The chemical problem at this site was to cover a greasy strip of helix while accommodating the charges around it. The target, a DUF2383 domain-containing protein from an unclassified Variovorax, presented branched hydrocarbon side chains and flexible methionines, bordered by arginines and carboxylates. All structures and binding effects described here were computed, and none was measured.

Target sequence: MNNSQNQELHAVLKRFDPDTLVETVRELGEDWAKANSSASSLEETRKTLLAKLTREYMNNGLRSGAAGERAKSVSVSSAEQSALADERYEQHLDLMVQAREYSDITRVRYDMGKMRLELMRSQMATVRQEMSFSRFAT

Starting binder, a 66-residue minibinder: SSPAQELLEEIKDFFEEIVEYPVSPEDVEEVYEQLLNIMKESGFFSEEQFEELEEKYDELIEKLEN

Folding the sequences together gives this model.
């Protein structure tokens, strides 16, 4: 084994610390899975929230006023427009955007972690092959 | 700075780490293309930020050739 090849192998093993890298990539994948699930949950519940808020506006319109007074019917369309403008709906949309943004960030980090792991494995295989080849050449 | 800019700096740091190990210019180009695809799919980055990544790629290729 020549000195240059031994130094190269040692540098790769020291810098990557394979067990730590594998664990780090696993944690990145878990972080992304959690972030994606959170974003998906908010996206999947948006219409349910809108329907609930629309129903609230319809019910409030039907129960308005003093005793014995009946307000005009609130149309589904009018109640829906009120629900779309409701601060609770706007906050849900803001949370959806933020959650999807964070999911995208964690996805990129996970993908980079996987690229780093693949590079480590490729580099270790190359160095080991060179060492084996050099042994036969002597 | 913005979350996108912070993530871009992480991407550039990752890219720079690649040249600490013997890799071919083809390997660097493959990683660059993968990073571009990830950034494009997110819709998260500005055209100026794509230019910053390209500048880093050119820097790293030049280092490998010298």
């Amino acid at each position: 084994m020549n000195n240059s090849q031994n130094q190269e192998l040692h540098a790769v093993l020291k810098r990557f610390d394979p067990d730590t890298l594998v664990e780090t990539v696993r944690e990145l994948g878990e972080d992304w899975a959690k972030a994606n699930s959170s974003a998906s949950s908010l996206e999947e519940t948006r219409k349910t929230l809108l329907a609930k808020l629309t129903r609230e506006y319809m019910n409030n319109g039907l129960r308005s006023g003093a005793a014995g007074e009946r307000a005009k019917s609130v149309s589904v369309s009018s109640a829906e427009q009120s629900a779309l403008a409701d601060e609770r709906y706007e906050q849900h949309l803001d949370l959806m955007v933020q959650a999807r943004e964070y999911s995208d960030i964690t996805r990129v980090r996970y993908d980079m972690g996987k690229m780093r792991l693949e590079l480590m494995r490729s580099q270790m295989a190359t160095v080991r092959q060179e060492m084996s080849f050099s042994r036969f050449a002597t | 700075s913005s979350p996108a800019q912070e993530l871009l700096e992480e991407i550039k740091d990752f890219f720079e780490e690649i040249v600490e190990y013997p890799v071919s210019p083809e390997d660097v180009e493959e990683v660059y293309e993968q990073l571009l695809n990830i950034m494009k799919e997110s819709g998260f980055f500005s055209e100026e930020q794509f230019e910053e990544l390209e500048e880093k790629y050119d820097e790293l290729i030049e280092k490998l050739e010298n």

The binder's first helix laid Leu7, Ile11 and Phe14 along target Ile105, Val108, Met112 and Met115, while its Glu10 and Glu17 formed salt bridges with target Arg109 and Arg116. Gln34, Leu35 and Ile38 approached from the second helix, and the loop residues Tyr21 and Phe44 covered opposite ends of the site. Each mutant was made from, and compared with, the best design so far, called the incumbent. Every change was in the binder.

The first mutant, Phe14Leu with Val23Ala, left predicted binding essentially unchanged. Leucine still met target Met112 and Arg116 but no longer reached Met115, and alanine gave up a marginal contact with target Leu119. A smaller hydrophobe apparently sufficed at position 14 in this setting. The starting design remained the incumbent.

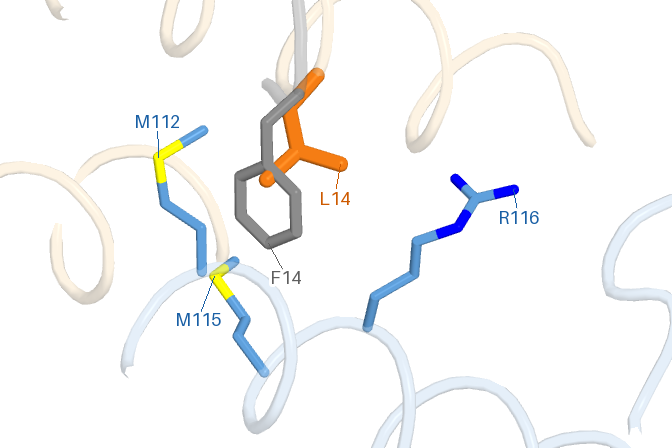
Phe14Leu beside target Met112, Met115 and Arg116, with the old side chain gray, the new one orange and target residues blue. Throughout, dashed lines are the polar contacts of just the one model drawn; the description keeps to bonds found in a majority of the models.

Glu17Ile also made little difference to predicted affinity and was not kept. The salt bridge to target Arg116 disappeared, and isoleucine only grazed target Arg15. A new backbone hydrogen bond between binder Ile18 and Arg15 may have compensated.

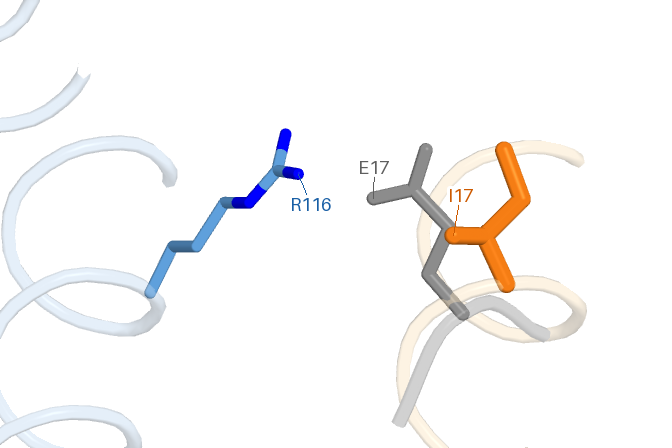
Glu17Ile and target Arg116.

Ile11Val with Asn37Glu improved predicted binding, and this mutant became the incumbent. Valine, one carbon shorter, kept the contact with target Met112 and released Val108. Position 37 had no steady target contact as either residue. Elsewhere, binder Glu17 settled against target Arg116 and Pro22 against Gln123, while Gln34 and Ile38 lost some packing. The binder may have seated itself differently, but neither change could be credited alone.

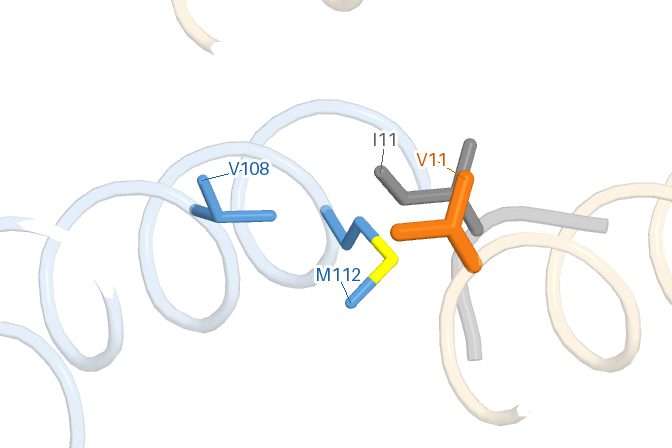
Ile11Val with target Val108 and Met112.

Gln34Leu was predicted to destabilize the complex severely. Leucine rested on target Met115, which glutamine had only skimmed in the incumbent, but binder Val31 lost Met115 and Leu35 lost target Met112. The new hydrophobic contact seemed to come at its neighbors' expense.

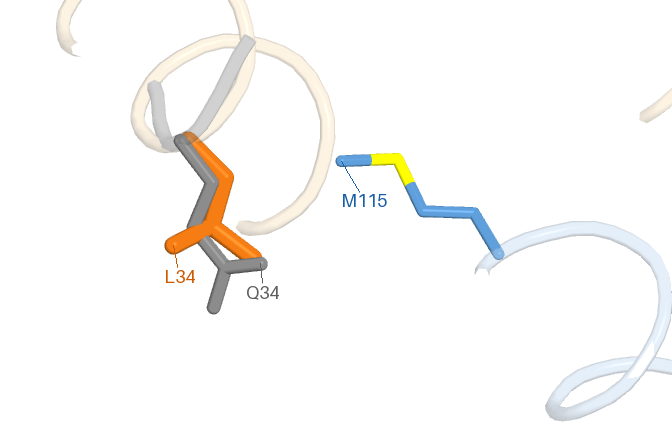
Gln34Leu next to target Met115.

With Glu17Tyr, predicted affinity decreased sharply. The ring lay against target Phe16 and Arg116, and the salt bridge was gone. Since isoleucine had been tolerated here, lost charge alone was an inadequate explanation; the bulk of the ring may have been the difficulty.

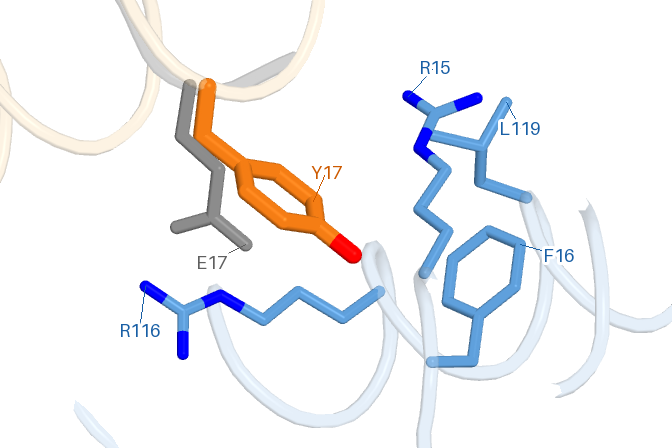
Glu17Tyr among target Arg15, Phe16, Arg116 and Leu119.

Tyr21Glu reduced predicted binding. Tyrosine had leaned on target Arg15 and Phe16, whereas glutamate only brushed Phe16 and Gln123. Binder Phe14 also lost its packing with target Met115, and Glu17 with Arg116, suggesting that the disturbance spread from the loop into the first helix.

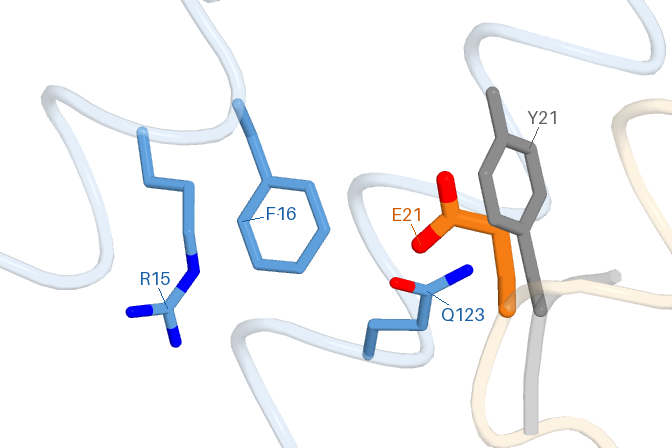
Tyr21Glu with target Arg15, Phe16 and Gln123.

Combining Leu7Ile with Tyr21Asp greatly decreased predicted affinity. Isoleucine retained target Ile105 and Val108 and added Arg109. Aspartate gave up target Phe16 but formed a salt bridge with Arg15, while binder Glu17 lost its packing against Arg116. These contacts did not explain so large a decline, which could not be assigned to either change.

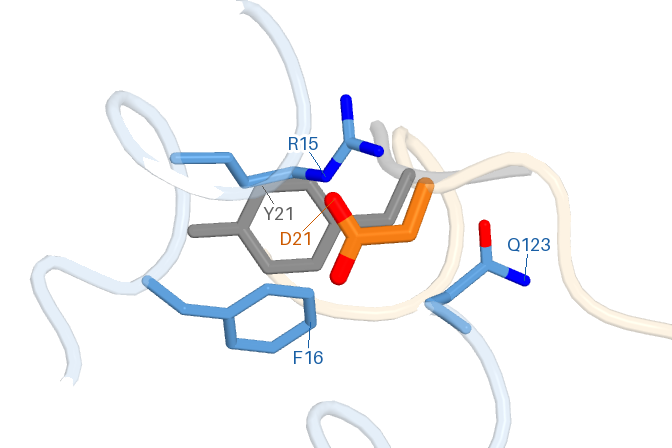
Tyr21Asp near target Arg15, Phe16 and Gln123.

Val11Tyr with Pro22Asp was predicted to be strongly destabilizing, and the mutant could not be placed reliably on the target. Valine had fitted against target Met112, and proline against Arg15 and Gln123. A large ring might have crowded the center of the interface, or removing proline might have loosened the loop.

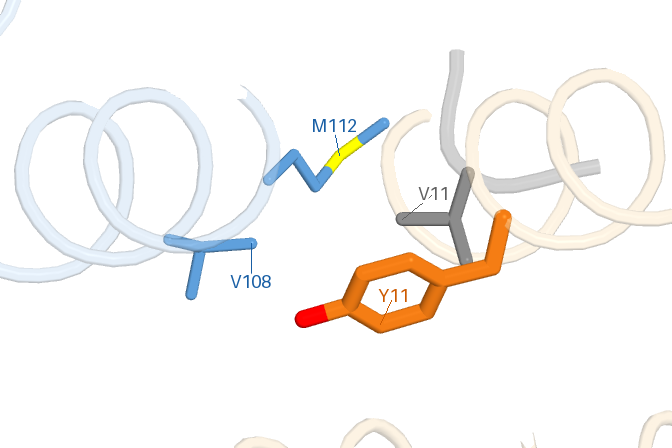
Val11Tyr with target Val108 and Met112.

Predicted binding was reduced by Phe14Met with Ile38Lys. Methionine preserved the contacts with target Met112, Met115 and Arg116. Isoleucine had rested against target Arg107 and Asp111; lysine kept Asp111 but brought a positive charge close to Arg107. Repulsion was a plausible cause, though not an isolated one, and gains elsewhere, including a hydrogen bond from binder Asp27 to target Ser122, did not rescue the mutant.

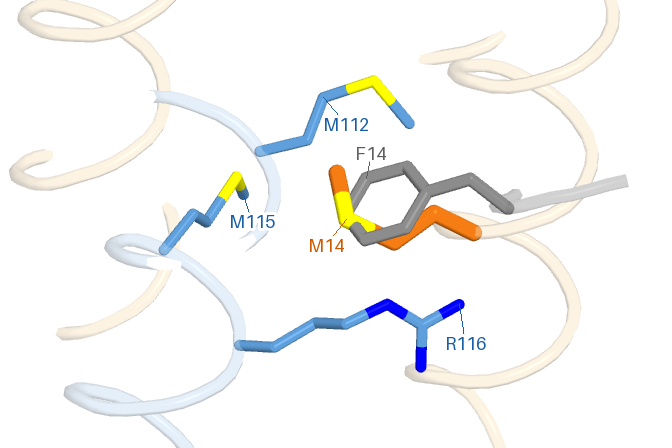
Phe14Met beside target Met112, Met115 and Arg116.

Phe14Arg alone caused a large decrease in predicted affinity, leaving no trustworthy model of the complex. Phenylalanine had occupied the surface formed by target Met112, Met115 and Arg116. Arginine there would presumably have had to shed water against the methionines while approaching another positive charge.

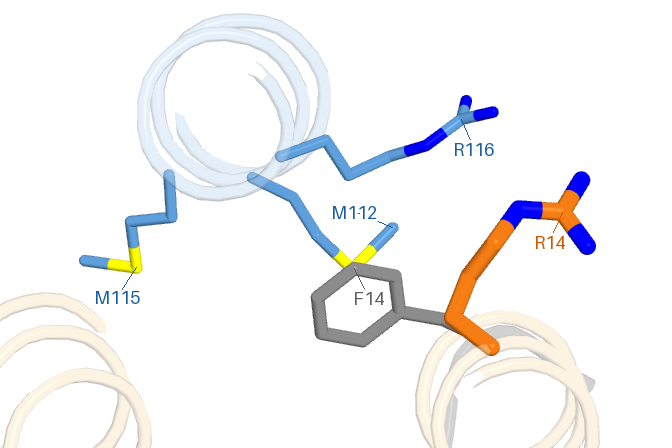
Phe14Arg with target Met112, Met115 and Arg116.

Phe44Leu was predicted to stabilize the complex and was carried forward. Phenylalanine had contacted target Glu101 and Ile105; leucine kept Ile105 and met Asp104. The improvement came despite losses elsewhere, including a salt bridge between binder Glu41 and target Arg107. A smaller aliphatic group may have fitted this acid-flanked patch better than a rigid ring.

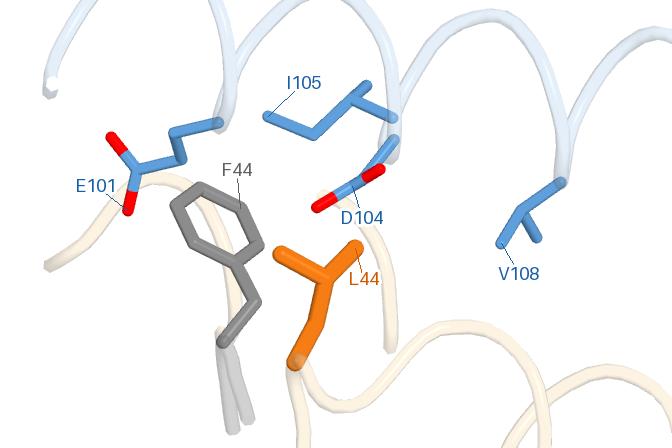
Phe44Leu among target Glu101, Asp104, Ile105 and Val108.

Predicted binding stayed about level with Pro22Phe. Proline made no steady target contact in the new incumbent, and phenylalanine reached target Leu119. Covering more nonpolar surface at this edge brought no evident benefit, so proline stayed.

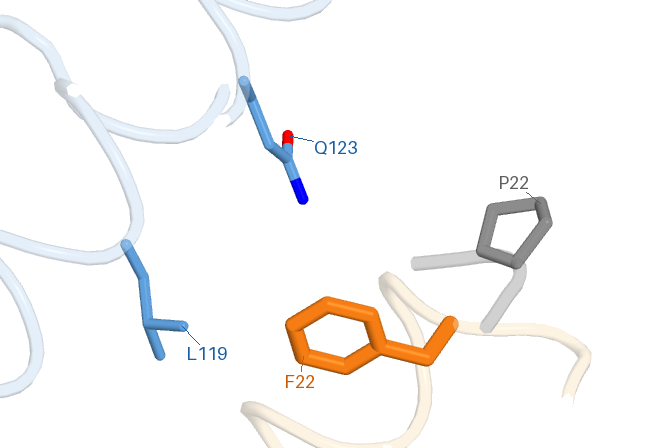
Pro22Phe near target Leu119 and Gln123.

Phe14Leu with Glu17Arg reduced predicted binding drastically, and no binding arrangement emerged with confidence. In the incumbent, Phe14 had met target Met112 and Arg116, and Glu17 had paired with Arg116. Because Leu14 had been tolerated earlier, charge reversal opposite Arg116 was the likelier cause, although that tolerance was seen in a different background.

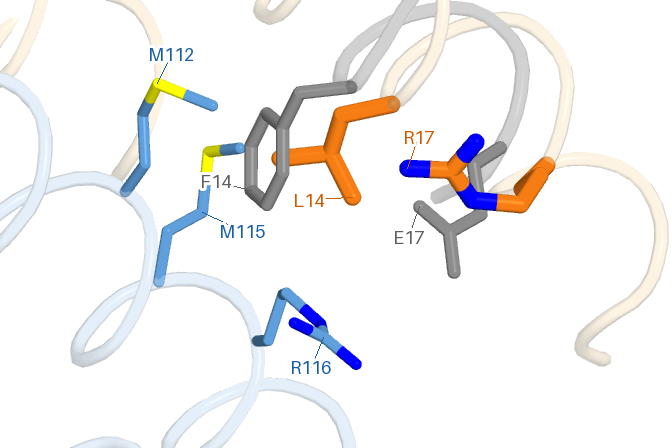
Phe14Leu and Glu17Arg with target Met112, Met115 and Arg116.

Predicted affinity increased with Tyr21Asp and Val23Lys, giving a new incumbent. Aspartate relinquished tyrosine's contact with target Arg15, and neither new residue touched the target steadily, but binder Ile18 gained packing against target Met115. A more polar loop may have let the first helix settle differently. Asp21 had earlier appeared in a much poorer mutant, so its effect, if any, probably depended on the accompanying residues.

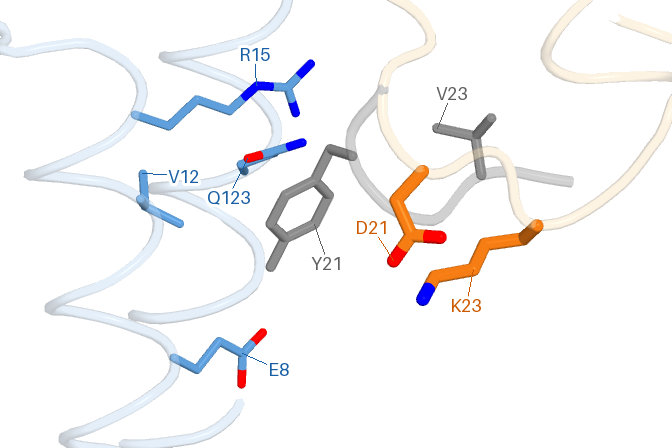
Tyr21Asp and Val23Lys with target Glu8, Val12, Arg15 and Gln123.

Glu17Asp with Ser46Asn had no appreciable effect on predicted binding and was set aside. The shorter acid preserved both the salt bridge to target Arg116 and the backbone hydrogen bond to Arg15, while position 46 stayed clear of the target. Either carboxylate could apparently reach the flexible arginine.

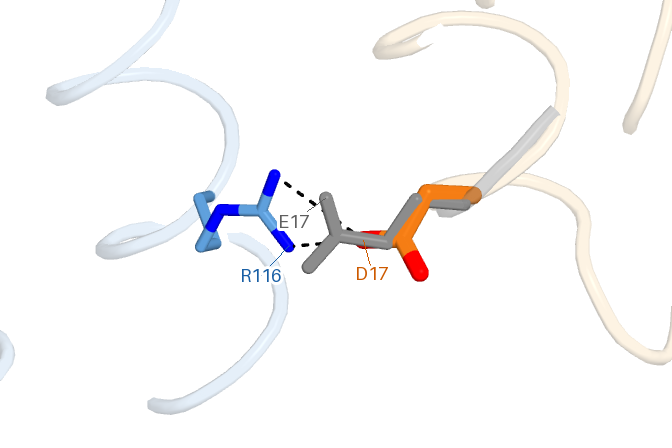
Glu17Asp opposite target Arg116.

Glu20Ser with Val31Ala likewise left predicted affinity about the same, and the incumbent stood. Serine lost glutamate's salt bridge to target Arg15, and alanine, like valine, merely skimmed target Met115. This peripheral ion pair seemed to contribute little.

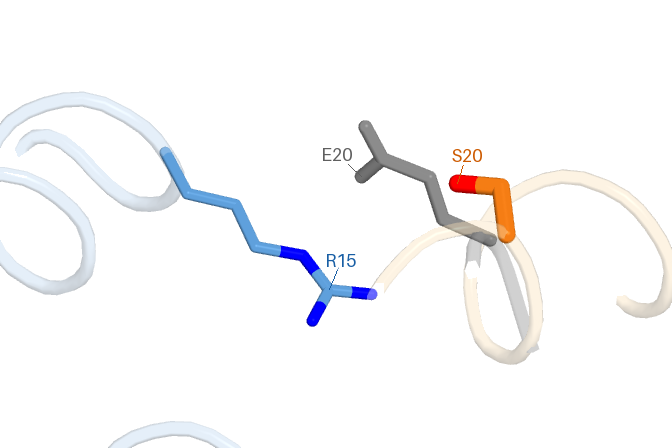
Glu20Ser near target Arg15.

The best design overall carried Ile11Val, Tyr21Asp, Val23Lys, Asn37Glu and Phe44Leu. Its predicted binding was greatly improved over the start, and its interface was modelled with confidence.

Final sequence: SSPAQELLEEVKDFFEEIVEDPKSPEDVEEVYEQLLEIMKESGLFSEEQFEELEEKYDELIEKLEN

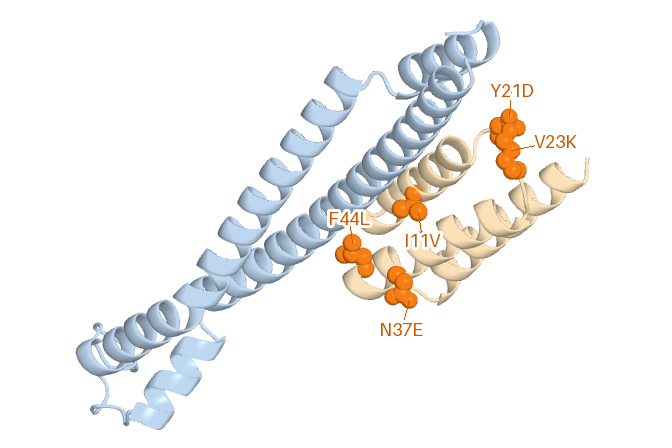
The whole final complex, with the target pale blue, the binder pale orange and side chains that differ from the start as orange spheres.

Taken together, the predictions favored a hydrophobic center built from side chains of moderate size. Binder Leu7 covered target Ile105 and Val108, Val11 met Met112, and Phe14 spanned Met112, Met115 and Arg116. Ile18, Leu35 and Ile38 completed the cover around Met115, while leucine was preferred to phenylalanine at position 44, beside Ile105. Acids at binder positions 10 and 17 complemented target Arg109 and Arg116, although position 10 was never varied and position 17 also accepted isoleucine. Polar residues at 21 and 23 were favored as a pair, whereas glutamate at 21 alone was not.

The predictions argued against arginine at binder position 14, tyrosine at 17 and leucine in place of Gln34. Less certainly, since each came with another change, they disfavored a large ring at 11 and positive charges at 17 or 38, facing the target's arginines. An added contact was no guarantee of better predicted binding, particularly when it disturbed the packing around the target's methionines.